Mutating a nanobody against a Fusobacterium iron-molybdenum cofactor protein

The target is a dinitrogenase iron-molybdenum cofactor protein from Fusobacterium, or possibly one domain of it. The binder is a 121-residue nanobody.

Target sequence: MNNEILRVGFPTNDEVTVEEHFGHCEKFAVFSIKDGEIVNKEILVAPEHAPGVFPRFIADNNINVVITGGMGQRAIDLIKGNGGEVILGAQGNIEDILKIYLEGELYSKGSACAHHHHDHE

Starting nanobody: EVQLVESGGGLVQPGRSLTLSCAASGFNFSDAIMTWYRQAPGKQRELVAFINQERTFYADSVKGRFTISRDNAKNSIYLQMNSLRPEDTALYYCAALALVDKGALILQIYWGQGTQVTVSS

Folding the sequences together gives this model.
Amino acid sequence: MNNEILRVGFPTNDEVTVEEHFGHCEKFAVFSIKDGEIVNKEILVAPEHAPGVFPRFIADNNINVVITGGMGQRAIDLIKGNGGEVILGAQGNIEDILKIYLEGELYSKGSACAHHHHDHE
Amino acid sequence: EVQLVESGGGLVQPGRSLTLSCAASGFNFSDAIMTWYRQAPGKQRELVAFINQERTFYADSVKGRFTISRDNAKNSIYLQMNSLRPEDTALYYCAALALVDKGALILQIYWGQGTQVTVSS
């Protein structure tokens, strides 16, 4: 069993709702998860919008999973290329989305269906 | 067009039972995680229960009293609420999340308008 911390990040302007556009946010809400439990929440100031800056910010802050409404394909490729995971189509309350995401992770692991497809790359 | 229509709310006495229904259309119902949330006045919205194809989850506050169920033929979920208490008073929301099982994970949450449940003498 890994003791790793999973860090899940949400672009946000108001710290409560997820932003539709990954590269047009003022902040990131980042949740640290250990053994399926939230052990930390922090609000990071988003960097200046420039080519490659947002994916680099994700990597530099050890954000393993980005959950957003939308993201351009180039940014998706850069984040996935650095081992990050991207989840699209999110709208609404960040904590509601996080709760369902964590339950989806538990469901996949509980089924033992080798859900490692979703993988850590 | 996605639609989620809740029904079955009302005024009931403590200790009684009530069944909520949510009829869904406009998305692939059988692949969705279907969820009940509730929000009491002045409180944060909280997860009550969810159901996917194989598994249910219940918040501790309702475990043993509430039962979620799913009818894929009618594109509907239900919440059977037994042994109701005044603290169960809330606006109850149906929500739907689409789960994608390949490398392009897409999470989309849709909300109904809610149905009011009031438990009082």
């Amino acid at each position: 069993m890994n003791n790793e911390i999973l860090r899940v990040g949400f672009p946000t302007n108001d710290e409560v709702t997820v932003e539709e556009h990954f590269g047009h946010c003022e902040k990131f809400a980042v949740f640290s998860i250990k053994d399926g439990e939230i052990v930390n929440k922090e609000i990071l100031v988003a960097p200046e919008h420039a080519p490659g800056v947002f994916p680099r910010f994700i990597a530099d802050n050890n954000i393993n999973v980005v959950i957003t409404g939308g993201m351009g394909q180039r940014a998706i490729d850069l984040i996935k290329g650095n081992g990050g995971e991207v989840i699209l189509g999110a709208q609404g309350n960040i904590e509601d989305i996080l709760k369902i995401y964590l339950e989806g992770e538990l469901y996949s692991k509980g089924s033992a269906c080798a859900h490692h497809h979703h993988d850590h790359e | 067009e996605v639609q989620l229509v809740e029904s079955g709310g009302g005024l009931v006495q403590p200790g009684r039972s009530l069944t909520l229904s949510c009829a869904a259309s406009g998305f692939n119902f059988s692949d969705a995680i279907m969820t009940w949330y509730r929000q009491a006045p002045g409180k944060q919205r909280e997860l009550v229960a969810f159901i996917n194809q194989e598994r249910t989850f219940y918040a501790d506050s309702v475990k043993g009293r509430f039962t979620i169920s799913r009818d894929n033929a009618k594109n509907s979920i239900y919440l059977q609420m037994n042994s109701l208490r005044p603290e169960d008073t809330a606006l109850y929301y149906c929500a739907a999340l689409a789960l994608v099982d390949k490398g392009a994970l897409i999470l989309q949450i849709y909300w109904g308008q809610g149905t009011q449940v009031t438990v009082s003498s």

Every structure and binding outcome here comes from computation, not from experiment. Residues are numbered sequentially along each chain, rather than by an antibody scheme.

The starting design sits across a helix and a strand of the target. On the helix, framework Tyr37 and CDR3 Leu97 rest against target Ile100. From CDR2, Phe50 lies against target Glu103, Arg55 forms a salt bridge with that glutamate, and Asn52 meets target Tyr107. On the strand, CDR3 Leu107 touches target Ile87 and shares a backbone hydrogen bond with target Leu88.

Each round mutates the template, meaning the best nanobody so far, which at first is the starting design.

1. Leu107→Val shortens the CDR3 residue that touches target Ile87 and bonds to the backbone of target Leu88. Relative to the template, this variant is predicted to bind about the same, and it is not kept. Val107 preserves both contacts and adds a backbone hydrogen bond with target Val86. Valine suits strand geometry, and the backbone pairing apparently does not need leucine's length.

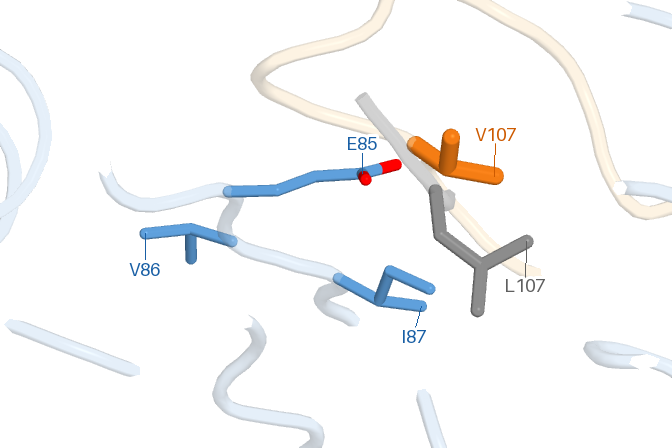
Leu107→Val is shown with the old side chain in gray, the new one in orange, and target Glu85, Val86 and Ile87 in blue. In every panel, a dashed line is a polar contact in that particular model; the text follows the consensus of the predictions, so the two can differ.

2. Leu97→Lys puts a flexible, positively charged side chain where leucine rests on target Ile100. Predicted binding deteriorates, so the template stays. The variant has no reliable pose to inspect, but a likely cause is the cost of taking a charge out of water and setting it against a hydrophobic residue.

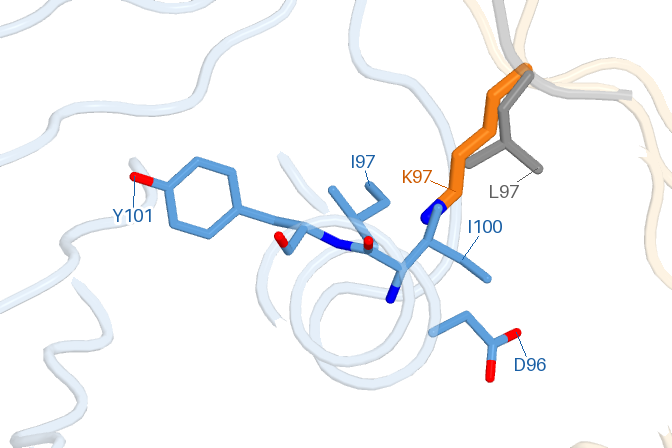
Leu97→Lys is shown with target Asp96, Ile97, Ile100 and Tyr101.

3. Phe50→Val, Arg55→Phe and Ile109→Ala come together. Phe50 and Arg55 both engage target Glu103, while Ile109 in CDR3 grazes target Gly89. The prediction is a worse binder, and the set is dropped. The model cannot place this variant with confidence. Losing the salt bridge and shrinking two hydrophobic side chains could each hurt, but their effects cannot be separated.

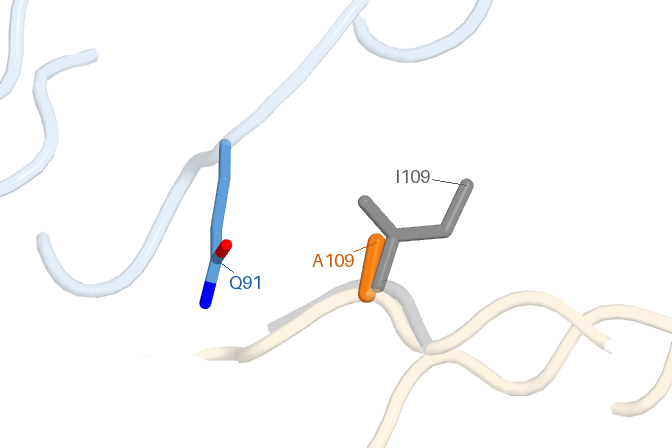
Ile109→Ala is shown with target Gln91.

4. Phe57→Tyr in CDR2 joins Leu105→Ile and Gln108→Pro in CDR3. Phe57 has no lasting contact, Leu105 brushes target Glu85 and Val86, and Gln108 just reaches target Gly89. For this combination, the model expects binding to fall, and the template stands. No dependable pose emerges. Proline is a plausible suspect because it constrains the backbone next to the strand pairing, though this round alone cannot assign blame.

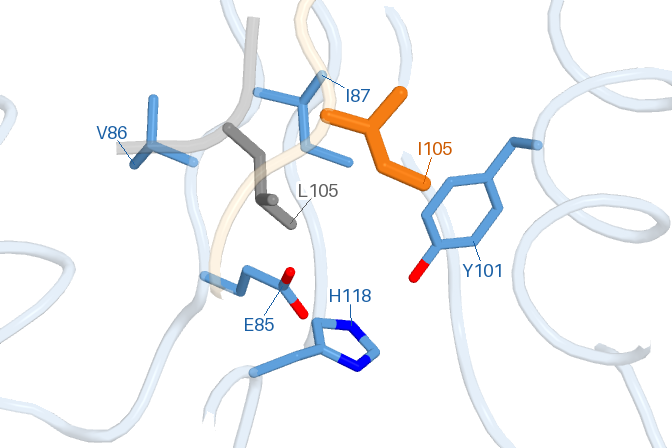
Leu105→Ile is shown with target Glu85, Val86, Ile87, Tyr101 and His118.

5. Leu97→Ile, Gly103→Met and Leu107→Val all lie in CDR3. The leucines touch target Ile100 and Ile87 respectively, and the glycine has no steady partner. Given these mutations, the variant is expected to roughly equal the template, and none is carried forward. Ile97 still meets target Ile100, Val107 repeats its contacts from round 1, and Met103 finds nothing to hold. The two conservative swaps seem simply to preserve the existing packing.

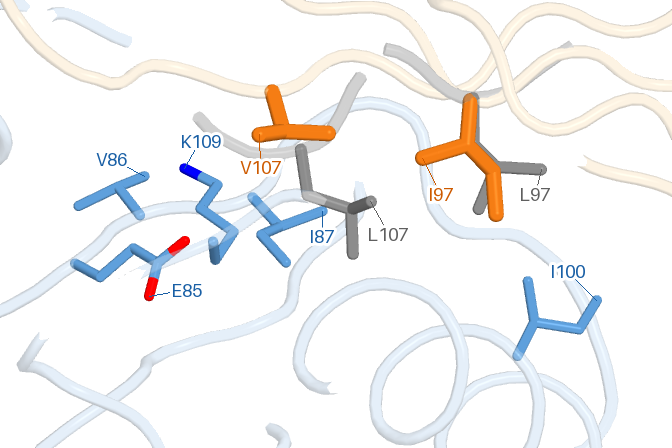
Leu107→Val and Leu97→Ile are shown with target Glu85, Val86, Ile87, Ile100 and Lys109.

6. Gln108→Lys adds a positive charge at a position that lightly touches target Gly89. Computed binding is essentially unaltered, so glutamine stays. Lys108 makes no persistent contact, which suggests that the glutamine's light touch contributes little.

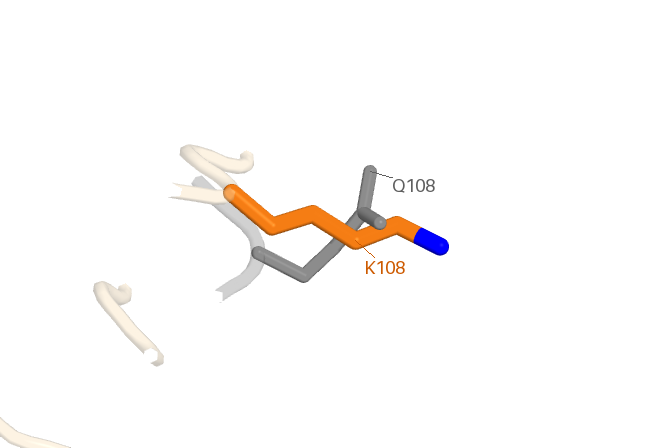
Gln108→Lys is shown with no target residue near enough to draw.

7. Phe50→Leu, Glu54→Tyr and Leu105→Arg span two loops. Phe50 lies on target Glu103, Glu54 in CDR2 has no stable contact, and Leu105 skims target Glu85 and Val86. Relative to the template, the modelled variant probably binds the same, and it is set aside. Leu50 touches target Ile100 and Glu103, Tyr54 reaches target Tyr107 and His115, and the backbones of binder Arg105 and Ala104 hydrogen-bond to target Lys80. These added contacts do not explain the level result.

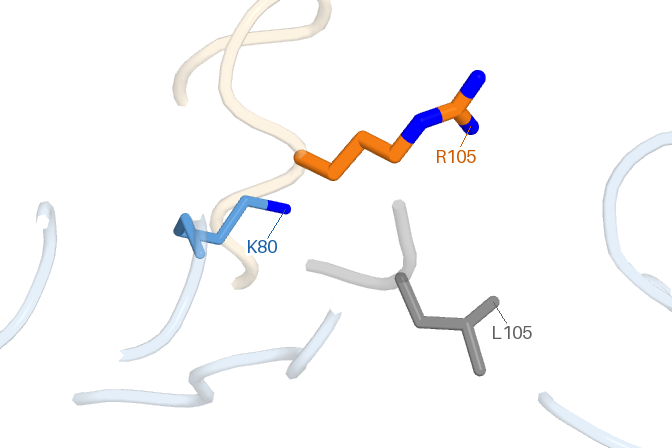
Leu105→Arg is shown with target Lys80.

8. Gly103→Gln gives a polar side chain to a CDR3 position with no regular target contact. Predicted binding remains comparable, and the template is unchanged. Gln103 also goes without a partner, as methionine does in round 5, so this position probably tolerates substitution because its side chain stays out of the interface.

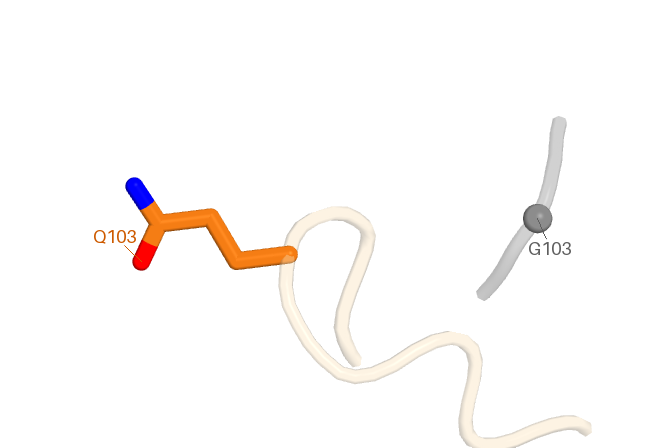
Gly103→Gln is shown with no target residue near enough to draw.

9. Phe50→Lys replaces the ring lying against target Glu103 with a positively charged chain. The result is a worse predicted binder, and Phe50 stays. There is no trustworthy pose to show whether lysine reaches the glutamate. Nonpolar packing appears to be worth more here than a possible charge pair, consistent with leucine being tolerated as part of round 7.

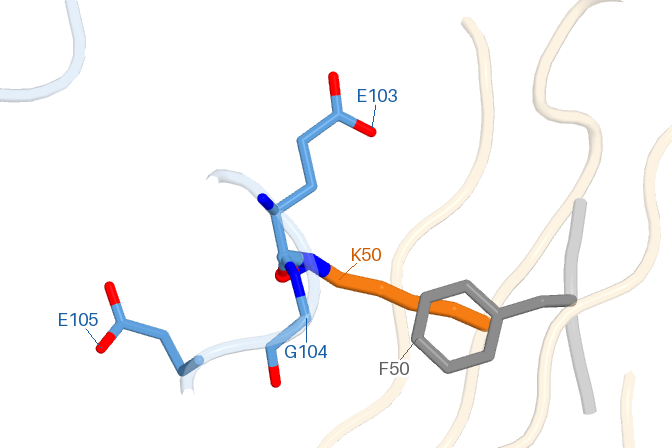
Phe50→Lys is shown with target Glu103, Gly104 and Glu105.

10. Leu97→Arg brings a long side chain with a flat, charged tip to the contact with target Ile100. The model expects binding to fall, and the mutation is discarded. The variant's placement is uncertain. With lysine also unfavorable and isoleucine tolerated in combination, the simplest reading is that binder position 97 needs to be hydrophobic.

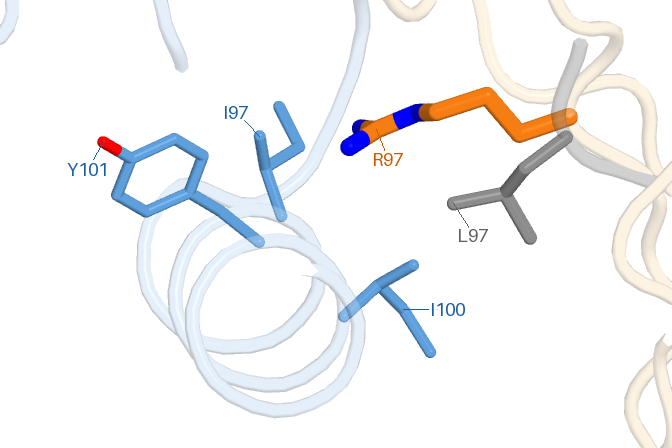
Leu97→Arg is shown with target Ile97, Ile100 and Tyr101.

11. Gln108→Pro is now made alone, at the residue that grazes target Gly89. The variant is expected to fall short of the template and is not retained. It yields no convincing pose. Since lysine is accepted here, the trouble probably lies in the backbone: proline lacks an amide hydrogen and may distort the stretch that pairs with the target strand. This mutation could be enough to account for round 4.

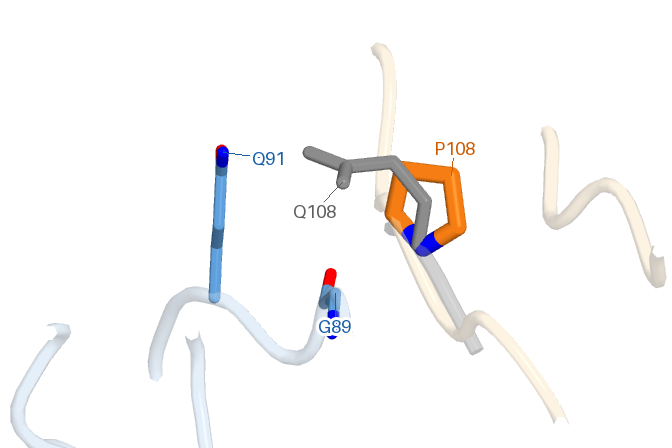
Gln108→Pro is shown with target Gly89 and Gln91.

12. Phe57→Leu trims a CDR2 residue that has no consistent contact in this template. Computed binding is about unaltered, and phenylalanine remains. Leu57 only brushes target Lys99 and Glu103, presumably too lightly to matter.

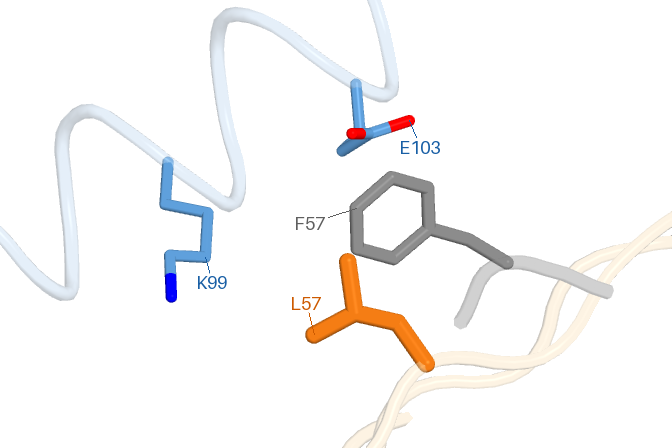
Phe57→Leu is shown with target Lys99 and Glu103.

13. Asn52→His, Leu105→Ile and Leu107→Ile involve both parts of the site. Asn52 meets target Tyr107, Leu105 skims target Glu85 and Val86, and Leu107 engages target Ile87 and Leu88. Relative to the template, the variant is predicted to bind better, and it becomes the new template. His52 keeps the contact with target Tyr107 while touching and hydrogen-bonding to target Glu103. Ile105 settles against target Glu85, Ile107 retains the leucine's contacts, and both form backbone hydrogen bonds with target Val86. Histidine offers a ring that can both pack and hydrogen-bond, and β-branched isoleucine favors an extended strand. Either effect may help, but no single mutation can take the credit.

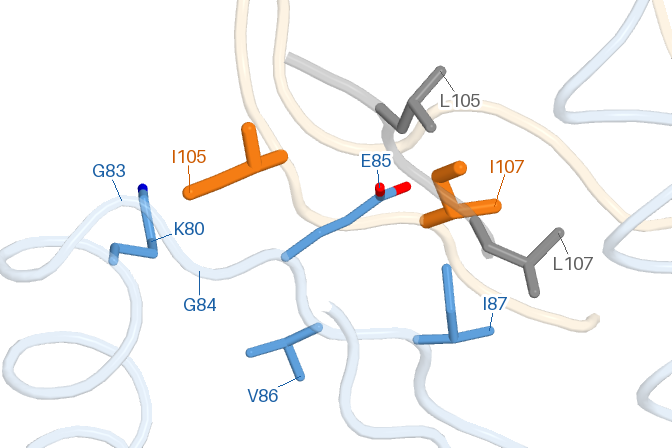
Leu107→Ile and Leu105→Ile are shown with target Lys80, Gly83, Gly84, Glu85, Val86 and Ile87.

14. Phe57→Leu returns on the new template, where Phe57 rests against target Lys99. Predicted binding deteriorates, so Phe57 is kept. The variant has no reliable pose, but the contrast with round 12 suggests that the ring now has a useful contact to lose. A mutation's effect can change when the template does.

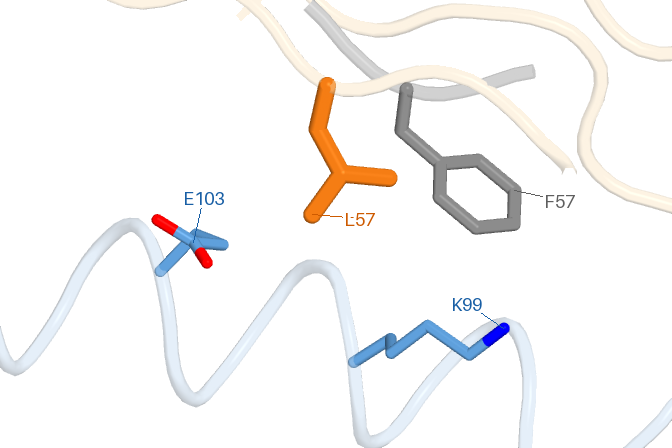
Phe57→Leu is shown beside target Lys99 and Glu103.

15. Phe50→Asp puts a short acidic side chain in place of a ring that now spans target Lys99, Ile100 and Glu103. The prediction is a far worse binder, and the template stays. The model finds no secure placement. Aspartate probably sacrifices nonpolar packing, as lysine may in round 9, and could also repel target Glu103.

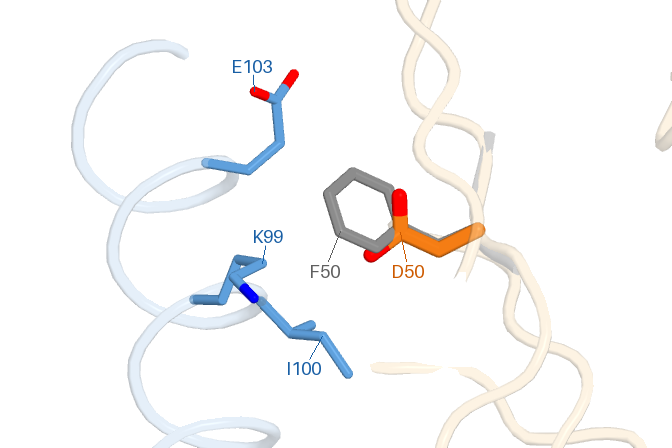
Phe50→Asp is shown with target Lys99, Ile100 and Glu103.

16. Leu99→Phe enlarges a CDR3 residue that has no steady hold on the target. The model expects binding to rise sharply, and this variant becomes the template. Phe99 reaches target Ile100, and the pose shifts. The backbone of binder Gly103 gains a hydrogen bond to target Lys80, and binder Ala104 meets target Val86 and Leu88. Meanwhile, binder Ile33 and Tyr37 leave target Ile100, and binder Gln44 leaves target Thr17. The larger ring plausibly bridges a gap to the hydrophobic face of the helix, though the rearrangement may supply part of the gain.

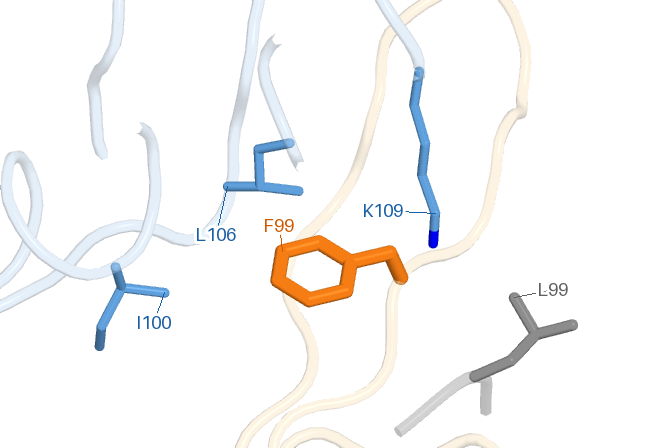
Leu99→Phe is shown with target Ile100, Leu106 and Lys109.

17. Leu97→Phe places an aromatic ring where leucine touches target Ile100. The variant is expected to surpass the template by a wide margin, and it is adopted. Phe97 contacts both Ile97 and Ile100 of the target, and the pose shifts again. Binder Ile33 and Tyr37 return to target Ile100, and binder Gln53 meets target Tyr107. In exchange, binder Gly103 and Ile105 lose their hydrogen bonds to target Lys80 and Val86 respectively, and binder Ala104 leaves target Leu88. Fuller coverage of the hydrophobic patch is the likely benefit, which fits the tolerance of isoleucine and the penalties for lysine and arginine.

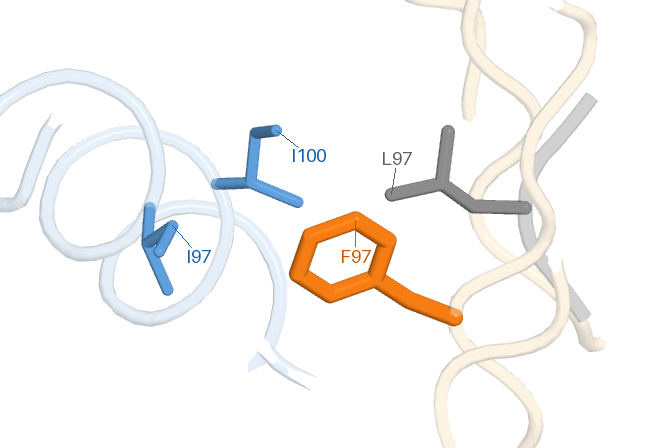
Leu97→Phe is shown with target Ile97 and Ile100.

The best design overall carries Asn52→His, Leu97→Phe, Leu99→Phe, Leu105→Ile and Leu107→Ile. It is predicted to bind far better than the starting nanobody, and its interface is modelled with confidence.

Final nanobody: EVQLVESGGGLVQPGRSLTLSCAASGFNFSDAIMTWYRQAPGKQRELVAFIHQERTFYADSVKGRFTISRDNAKNSIYLQMNSLRPEDTALYYCAAFAFVDKGAIIIQIYWGQGTQVTVSS

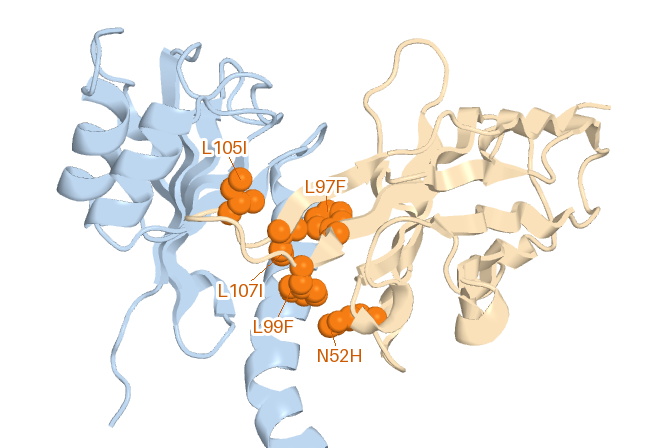
The whole final complex is shown with the target in pale blue, the binder in pale orange and the side chains that differ from the start as orange spheres.

On the target helix, the predictions favor generous hydrophobic cover. Binder Ile33, Tyr37, Leu47, Phe50 and Phe97 gather around target Ile100, and the largest predicted gains come from phenylalanine at binder positions 97 and 99. Phe99 is not among the final design's steady contacts, however, so its role there is uncertain. Around this patch, the favored design combines rings with polar partners: binder His52 and Arg55 bond to target Glu103, binder His52 and Gln53 meet target Tyr107, and binder Phe57 lies against target Lys99.

Along the target strand, the predictions favor an extended, mostly hydrophobic CDR3, here with isoleucine at positions 105 and 107. In the final model, binder Ala104 and Ile106 pair with the backbone of target Val86, and binder Ile107 and Ile109 with that of target Leu88. Binder Ile105 rests on target Ile76 and Leu88, while framework Trp111 hydrogen-bonds to the backbone of target Gly89.

The predictions argue against charged side chains at binder positions 50 and 97, proline at 108, and trimming Phe57 once it touches the target. They show no benefit from the side chains tried at binder position 103 or from lysine at 108. What they favor most is aromatic bulk facing the helix's hydrophobic patch, with the strand pairing preserved.